Target, a TUDOR domain-containing hypervirulence-associated protein from Agaricomycetes: MTHYKSGDKVEYRPIGGASDNVAHSTGEIVDVVEEENGEKKYAIKNDNTGKTANYMEMNIVKKI

Starting antibody Fv: VH: QVQLVQSGAEVKKPGSSVKVSCKASGGNFRDFYFSWVRQAPGQGLEWMGGIVPLLDATNYAQKFQGRVTITADESTSTAYMELSSLRSEDTAVYYCARYNAYYNSYSSSSDDDRGIWGQGTTVTVSS VL: QSALTQPASVSASPGQSITISCTGTSSDVEDFDGVSWYQQHPGKAPKLLIFDGSKRPSGVSHRFSGSKSGNTASLTISGLQAEDEADYYCASYEGDGDEVFGTGTKVTVL

The predicted pose of the binder on its target:
């Protein structure tokens, strides 16, 4: 079982509108927030753009 | 029979703000990605940003960072786009569109409508 | 500044095939597997024709097909019909999922 936490460097799939296959990107997890239903939101700061957005675990491909 | 119904046309003065609504009727809301795209008269499509309501996850185009705010209200199944500090160059038709997010189960041979668009909202900014 | 370059216009007679190119740089469109194509008739919202380079949503005619080579994606319309007269936009993604549209192509059916 893979646990992702703040400070982890990750490869992830951005949310691409029409596409299921947007090119993977990389970033750092800067916050993890657990919802009431046990679902986790991962705030990831993109390495290239510096923008931070929330993702589900299924968007994360792996630690790098 | 999912429809996205947007709010009506608006005429605005420079320096003001506009908030366009996009109500999803007859379909699911929170698990989807809602994108906002605008088109100035005679021009191409320009992506402004989007939101996944479930995640409260926004992504804004760099050009609009600081002027655009995209929100969602799950109780009314409505997404919103607010653009501030309006200029004449912001005169455009503003569209919302709904897509699957990655985390939804989606068949590779899907019969689902992918990319459902609202009718557009004309915003005119006149000096 | 990201931009996907398309020809400004393409025309052909009914029944012919046309191909619309969509070209970016490697920094703008990394693998083109995520390229989508939209059709827009005057006064109407865009309609998705192709996603992920070559896939068609349900209800889109098999006359529309997508392909890619390097930094160029292509939309082919076979058996051109009068209703295909419209503007066509490609789109791709950069950075963390920012959508980038092509410059648009007007298709005229002669």
């Amino acid at each position: 079982m893979t646990h992702y936490k703040s400070g982890d460097k990750v490869e992830y799939r951005p949310i691409g509108g029409a596409s299921d296959n947007v090119a993977h990107s990389t970033g750092e997890i800067v916050d993890v927030v657990e919802e009431e239903n046990g679902e986790k939101k991962y705030a990831i700061k993109n390495d290239n753009t510096g923008k931070t957005a929330n993702y589900m675990e299924m968007n994360i491909v792996k630690k790098i | 029979q999912v429809q996205l119904v947007q709010s009506g046309a608006e005429v605005k003065k420079p320096g003001s703000s506009v908030k366009v609504s996009c109500k999803a009727s007859g379909g699911n809301f929170r698990d989807f990605y809602f994108s906002w795209v605008r088109q100035a008269p005679g021009q191409g499509l320009e992506w402004m940003g989007g939101i996944v309501p479930l995640l409260d996850a926004t992504n804004y185009a760099q050009k609009f960072q600081g002027r655009v705010t995209i929100t969602a209200d799950e109780s009314t199944s409505t997404a919103y786009m607010e653009l501030s500090s309006l200029r004449s160059e912001d005169t455009a038709v503003y569209y919302c569109a709904r897509y699957n997010a990655y985390y939804n189960s989606y068949s590779s041979s899907s019969d689902d409508d992918r990319g459902i668009w609202g009718q557009g909202t004309t915003v005119t900014v006149s000096s | 500044q990201s931009a996907l370059t398309q020809p400004a216009s393409v025309s052909a007679s009914p029944g012919q095939s046309i191909t619309i190119s969509c070209t970016g740089t490697s920094s703008d469109v990394e693998d083109f597997d995520g390229v989508s194509w939209y059709q827009q008739h005057p006064g109407k919202a865009p309609k998705l024709l192709i996603f992920d380079g070559s896939k068609r949503p349900s209800g889109v005619s098999h006359r529309f097909s997508g392909s890619k080579s390097g930094n160029t994606a292509s939309l082919t319309i076979s058996g051109l019909q009068a209703e295909d007269e419209a503007d066509y936009y490609c789109a791709s993604y950069e950075g963390d999922g920012d959508e980038v549209f092509g410059t648009g192509t007007k298709v005229t059916v002669l």

The site centers on the target's loop from Arg13 to Ala23, flanked by Lys41 and the stretch from Asn46 to Asn59. Antibody residues are marked HC (heavy chain) or LC (light chain) and numbered sequentially along each chain; unmarked residues are the target's. Every structure and outcome here is computed rather than measured. Each design is compared with the reference, the best so far, initially the starting Fv.

## Design 1

True or false: mutating HC tyrosine 103 to threonine and LC aspartate 96 to leucine favors binding.

Prediction: False; it strongly disfavors binding. In the reference, HC Tyr103 (CDR-H3) packs against Met58, and LC Asp96 (CDR-L3) against Tyr12 and Asn46. The mutant cannot be placed reliably, so the cause is unclear.

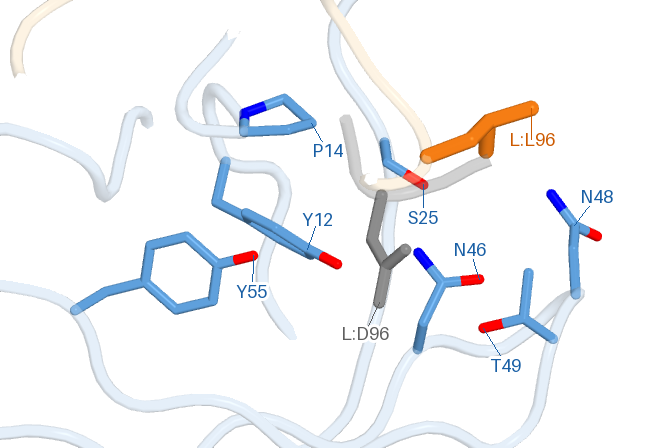
LC aspartate 96 to leucine, overlaid on the reference pose near Tyr12 and Asn46, with the old side chain gray, the new orange and target residues blue. Throughout, dashed lines are the polar contacts of just the one model drawn; the description keeps to bonds found in a majority of the models.

## Design 2

What does mutating LC glycine 34 to arginine and LC aspartate 96 to proline do to the interaction?

Prediction: It loosens it greatly. LC Gly34 (CDR-L1) only grazes Ser19 and Asn21. Arginine might crowd them and proline might distort CDR-L3, but no dependable pose emerges to check either idea.

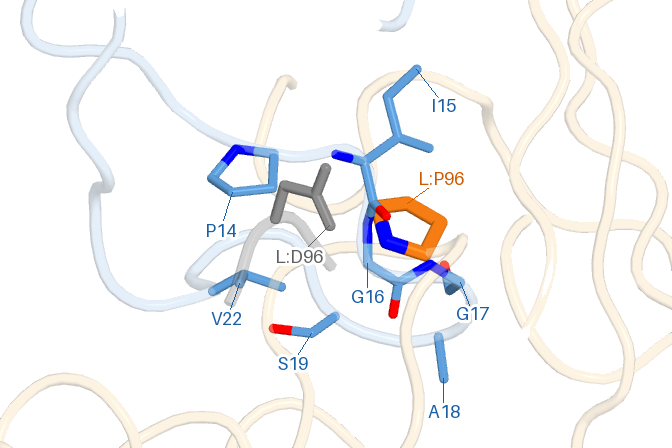
LC aspartate 96 to proline, overlaid on the reference pose, with Pro14 through Ser19.

## Design 3

True or false: mutating HC tyrosine 99 to arginine and LC aspartate 96 to threonine weakens binding.

Prediction: True, by a wide margin. HC Tyr99 (CDR-H3) lies against Gly17 and Ala18, small residues that plausibly suit a flat ring more than a flexible cation. The mutant's own contacts are uncertain.

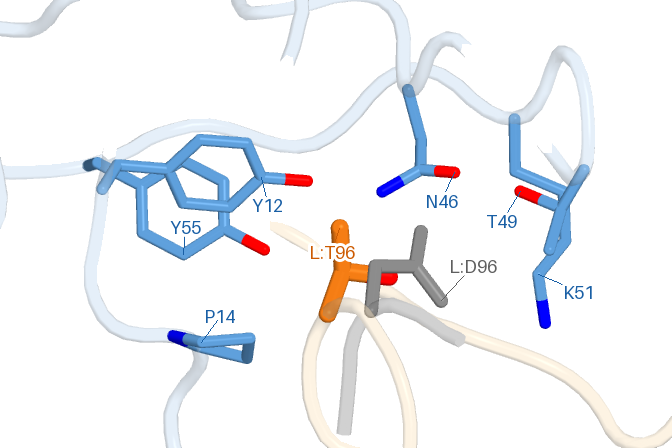
LC aspartate 96 to threonine, overlaid on the reference pose near Tyr12, Asn46 and Lys51.

## Design 4

Would mutating LC aspartate 52 to serine and LC tyrosine 93 to arginine improve the binder?

Prediction: Probably not; it looks worse. LC Asp52 (CDR-L2) hydrogen-bonds to Ser19, Asn21 and the Asp20 backbone, and LC Tyr93 (CDR-L3) to the Gly16 and Ala18 backbone. Disturbing these may outweigh relieving repulsion with Asp20, though the new pose is unreliable.

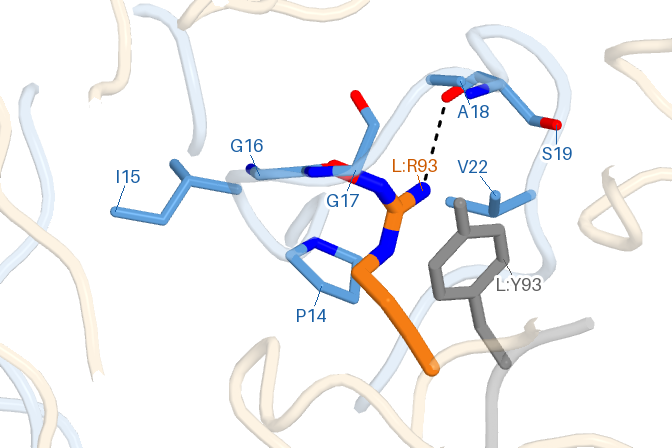
LC tyrosine 93 to arginine, with Gly16, Ala18 and Val22.

## Design 5

Is binding worse or better on mutating HC leucine 55 to isoleucine and HC tyrosine 99 to valine?

Prediction: Much worse. HC Leu55 (CDR-H2) packs against Lys41 and Met56, and its backbone hydrogen-bonds to Lys41 and Asn54. Both replacements branch close to the backbone and may fit poorly, but the model settles on no convincing arrangement.

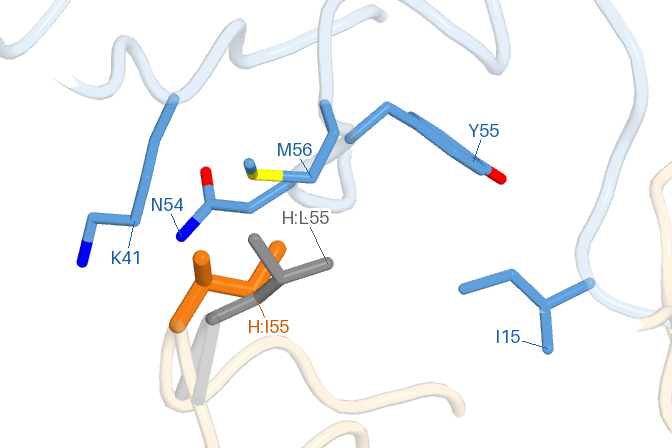
HC leucine 55 to isoleucine, overlaid on the reference pose near Lys41, Asn54 and Met56.

## Design 6

True or false: mutating LC aspartate 31 to glycine and LC aspartate 96 to asparagine favors binding.

Prediction: False; it disfavors binding. LC Gly31 (CDR-L1) gives up the packing on Ala23. LC Asn96 no longer rests on Tyr12 and Asn46, and merely brushes Pro14, Thr49, Lys51 and Tyr55. Losing negative charge near Lys51 may also matter.

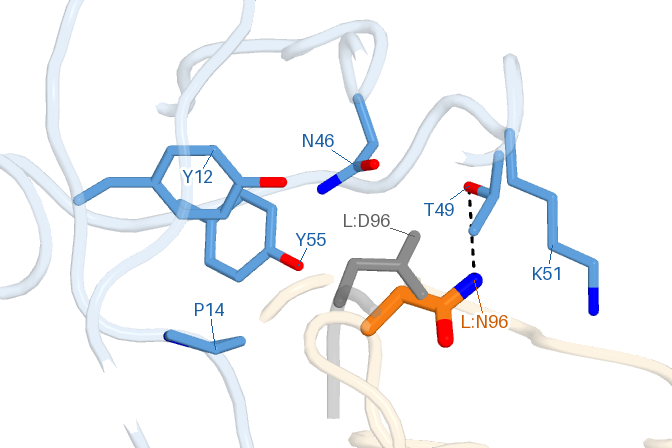
LC aspartate 96 to asparagine, with Thr49, Lys51 and Tyr55.

## Design 7

What does mutating LC tyrosine 93 to serine and LC aspartate 96 to tyrosine do to the interaction?

Prediction: It loosens it. Serine may be too short to reach the Gly16 loop, and tyrosine too bulky beside Asn46; the pose is too uncertain to say. Every LC Asp96 replacement so far fares worse, though always alongside another mutation.

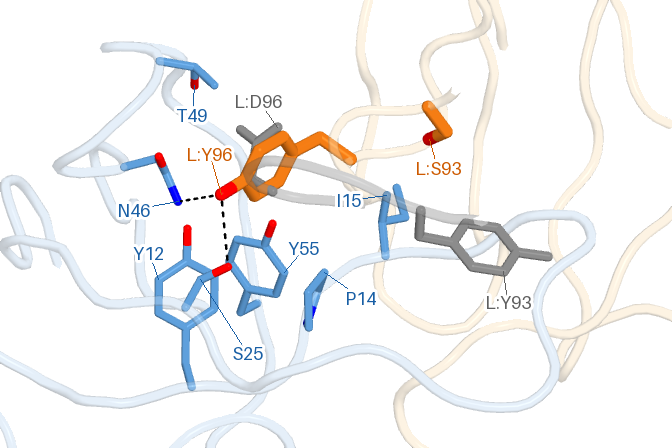
LC aspartate 96 to tyrosine and LC tyrosine 93 to serine, with Tyr12, Pro14 and Asn46.

## Design 8

True or false: mutating HC tyrosine 102 to phenylalanine and LC glycine 53 to alanine weakens binding.

Prediction: False; binding strengthens, and this becomes the reference. HC Tyr102 (CDR-H3) packs along Arg13 to Ile15 and hydrogen-bonds to the Pro14 backbone. Lacking the hydroxyl, HC Phe102 moves onto Met56 and Met58, likely good partners for a nonpolar ring. LC position 53 (CDR-L2) makes no lasting contact either way, but could act indirectly.

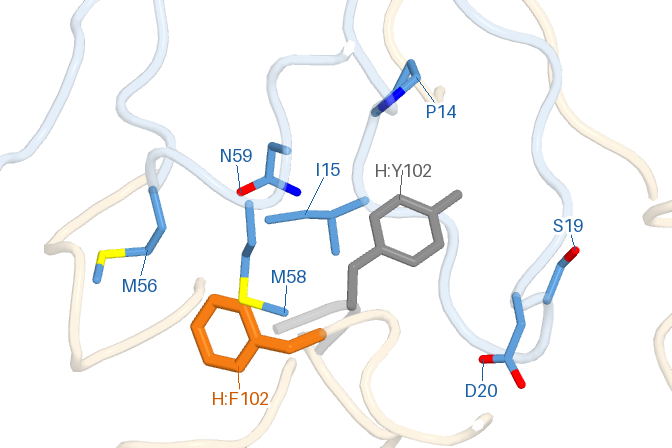
HC tyrosine 102 to phenylalanine, with Pro14, Met56 and Met58.

## Design 9

Would mutating LC tyrosine 93 to asparagine and LC glycine 95 to isoleucine improve the binder?

Prediction: Probably, yes, and both mutations carry forward. LC Asn93 still touches Val22 and hydrogen-bonds to the backbone at Gly16 instead of Ala18. LC Ile95 packs on Asn48 and Thr49, apparently filling space that glycine leaves open. Nearby, LC Glu99 gains Gly17 while LC Asp96 leaves Tyr12.

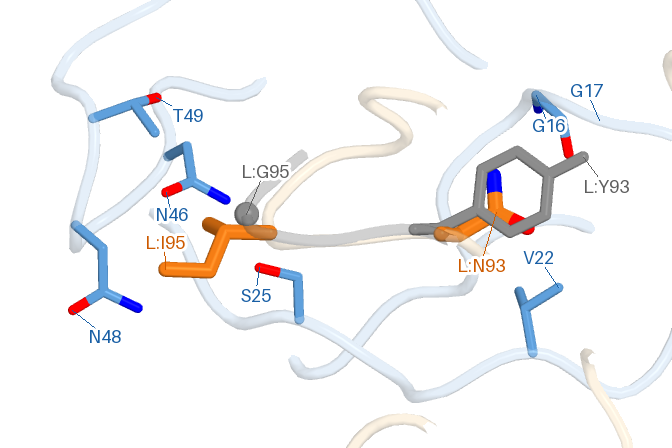
LC tyrosine 93 to asparagine and LC glycine 95 to isoleucine, with Gly16, Val22, Asn48 and Thr49.

## Design 10

Is binding worse or better on mutating HC alanine 57 to serine and HC tyrosine 103 to proline?

Prediction: Better, making this the reference. HC Ala57 (CDR-H2) hardly reaches Asn54, whereas serine packs against it and hydrogen-bonds to its backbone. HC Tyr103 by now rests on Asp20; proline keeps that contact and may stiffen CDR-H3. Either mutation could account for the gain.

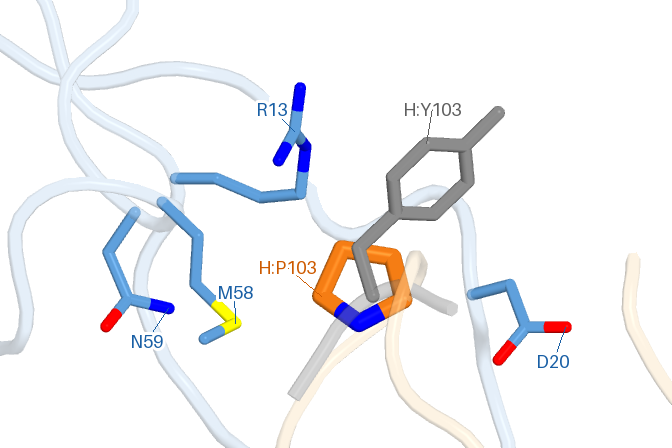
HC tyrosine 103 to proline, with Asp20 and Met58.

## Design 11

True or false: mutating HC tyrosine 99 to threonine and LC glycine 97 to leucine favors binding.

Prediction: False; it disfavors binding. HC Thr99 keeps Gly17 and Ala18 and adds a hydrogen bond to the Gly17 backbone, while LC Leu97 (CDR-L3) firms up a faint contact with Pro14. These gains do not explain the decline, though LC Asp52 loses its bond to Ser19 and HC Arg114 its packing on Ala18.

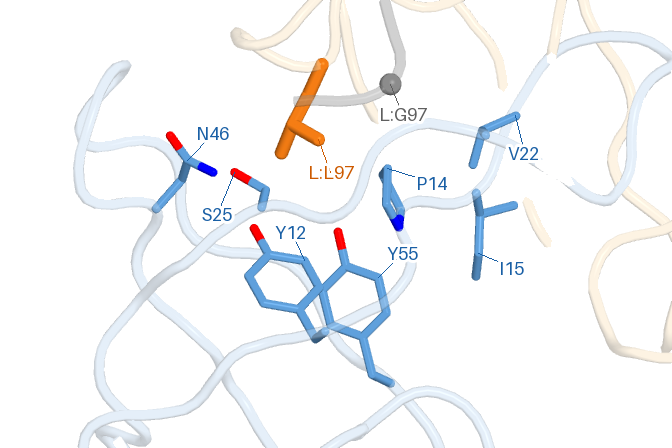
LC glycine 97 to leucine, with Pro14, Ile15 and Val22.

## Design 12

What does mutating HC asparagine 100 to arginine and HC serine 105 to leucine do to the interaction?

Prediction: Nothing notable; it holds, and the reference stays. In CDR-H3, HC Arg100 trades a glancing contact with Gly17 for a salt bridge to Asp20, while HC position 105 stays off the target. The bridge may add little because Asp20 already pairs with HC Arg114.

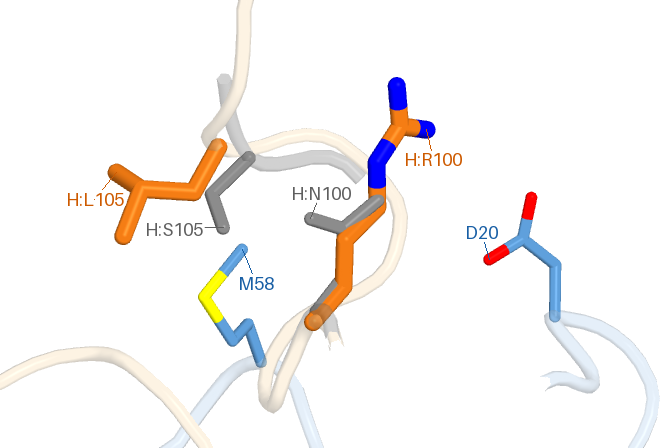
HC asparagine 100 to arginine and HC serine 105 to leucine, with Asp20 and Met58.

## Design 13

True or false: mutating HC tyrosine 33 to histidine and HC alanine 101 to valine weakens binding.

Prediction: True. HC Tyr33 (CDR-H1) covers Ile15, Gly16 and Gly17, but the smaller histidine reaches only Ile15. Closer packing on Ile15 by HC Val101 (CDR-H3) apparently does not compensate.

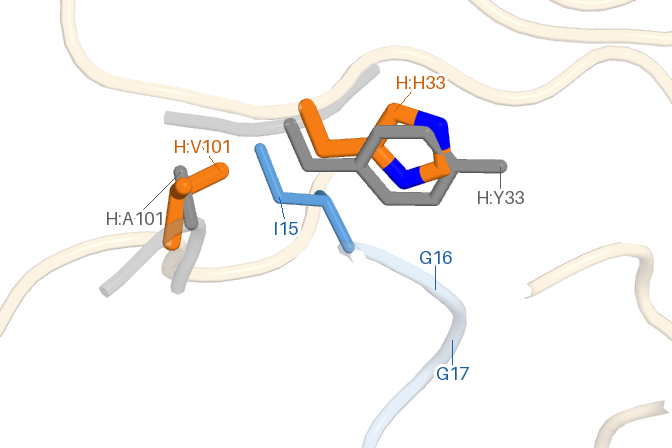
HC tyrosine 33 to histidine and HC alanine 101 to valine, with Ile15, Gly16 and Gly17.

## Design 14

Would mutating HC tyrosine 99 to histidine and LC glutamate 30 to methionine improve the binder?

Prediction: Probably not; it looks unchanged and is not kept. HC His99 lies on Gly17 and Ala18 as tyrosine does, and LC position 30 (CDR-L1) has no steady contact before or after. Designs with arginine, valine or threonine at HC 99 fare worse, suggesting a preference for a ring.

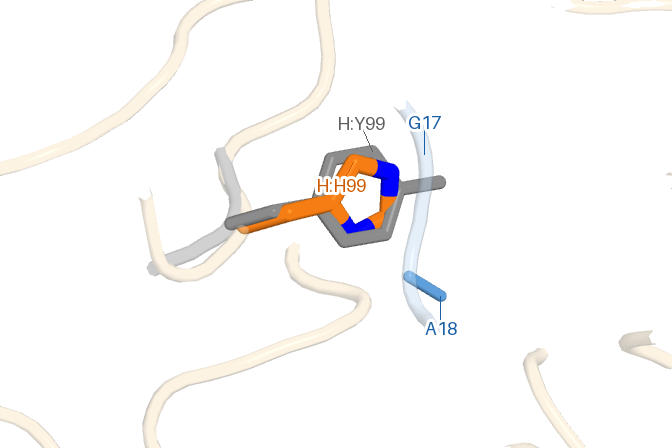
HC tyrosine 99 to histidine, with Gly17 and Ala18.

## Design 15

Is binding worse or better on mutating HC phenylalanine 102 to tyrosine and LC aspartate 52 to arginine?

Prediction: Far worse. HC Tyr102 stays on Met56 and Met58 but loses the target's Asn59. LC Arg52 forms a salt bridge with Asp20, yet forfeits aspartate's hydrogen bonds to Ser19 and the Asp20 backbone. HC Arg114 and LC Leu48 also let go of Ala18. Fitting this loop may matter more than complementing its charge.

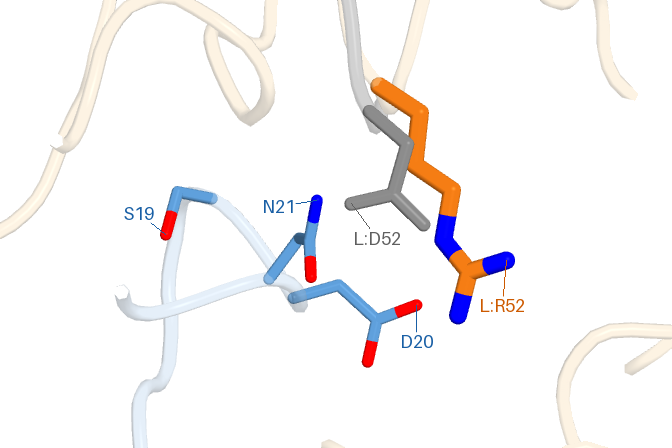
LC aspartate 52 to arginine, with Ser19, Asp20 and Asn21.

## Design 16

True or false: mutating HC tyrosine 33 to methionine and LC glutamate 30 to leucine favors binding.

Prediction: False; it disfavors binding. HC Met33 keeps Ile15 and Gly16 but, like histidine, misses Gly17, and LC Asn93 slips off Val22. LC Leu30 makes no sustained contact, so reduced coverage of the loop is the likelier cause.

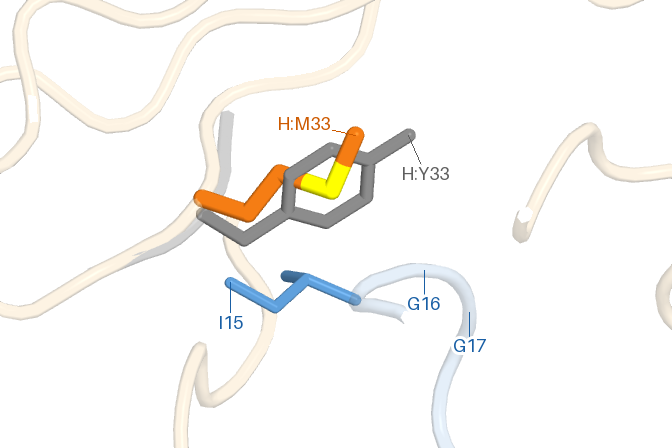
HC tyrosine 33 to methionine, with Ile15, Gly16 and Gly17.

## What the target wants

The best overall is Design 10: VH: QVQLVQSGAEVKKPGSSVKVSCKASGGNFRDFYFSWVRQAPGQGLEWMGGIVPLLDSTNYAQKFQGRVTITADESTSTAYMELSSLRSEDTAVYYCARYNAFPNSYSSSSDDDRGIWGQGTTVTVSS VL: QSALTQPASVSASPGQSITISCTGTSSDVEDFDGVSWYQQHPGKAPKLLIFDASKRPSGVSHRFSGSKSGNTASLTISGLQAEDEADYYCASNEIDGDEVFGTGTKVTVL

It carries HC Ser57, Phe102 and Pro103 with LC Ala53, Asn93 and Ile95. Its predicted binding is far better than that of the starting Fv, and its modelled interface is moderately confident.

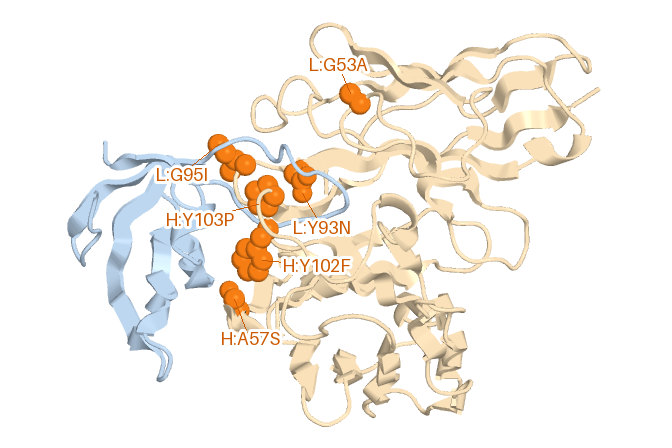
The final complex, with the target pale blue, the antibody pale orange and the mutated side chains as orange spheres.

Because the mutations come in pairs, preferences at single positions are inferences. The predictions favor flat rings over the Ile15 to Ala18 stretch: tyrosine at HC 33, and tyrosine or histidine at HC 99. They favor short polar side chains that hydrogen-bond to exposed target backbone, namely LC Asp52 at Asp20, LC Asn93 at Gly16 and HC Ser57 at Asn54. Nonpolar packing comes from HC Phe102 on Met56 and Met58, HC Leu55 between Lys41 and Met56, and LC Ile95 on Asn48.

In the final model, LC Asp96 and LC Asp98 form salt bridges with Lys51, and HC Arg114 with Asp20. Extra arginines facing Asp20 bring no predicted gain. The predictions argue against replacing LC Asp52 or LC Asp96, giving up the ring at HC 99, or leaving Gly17 uncovered by HC 33.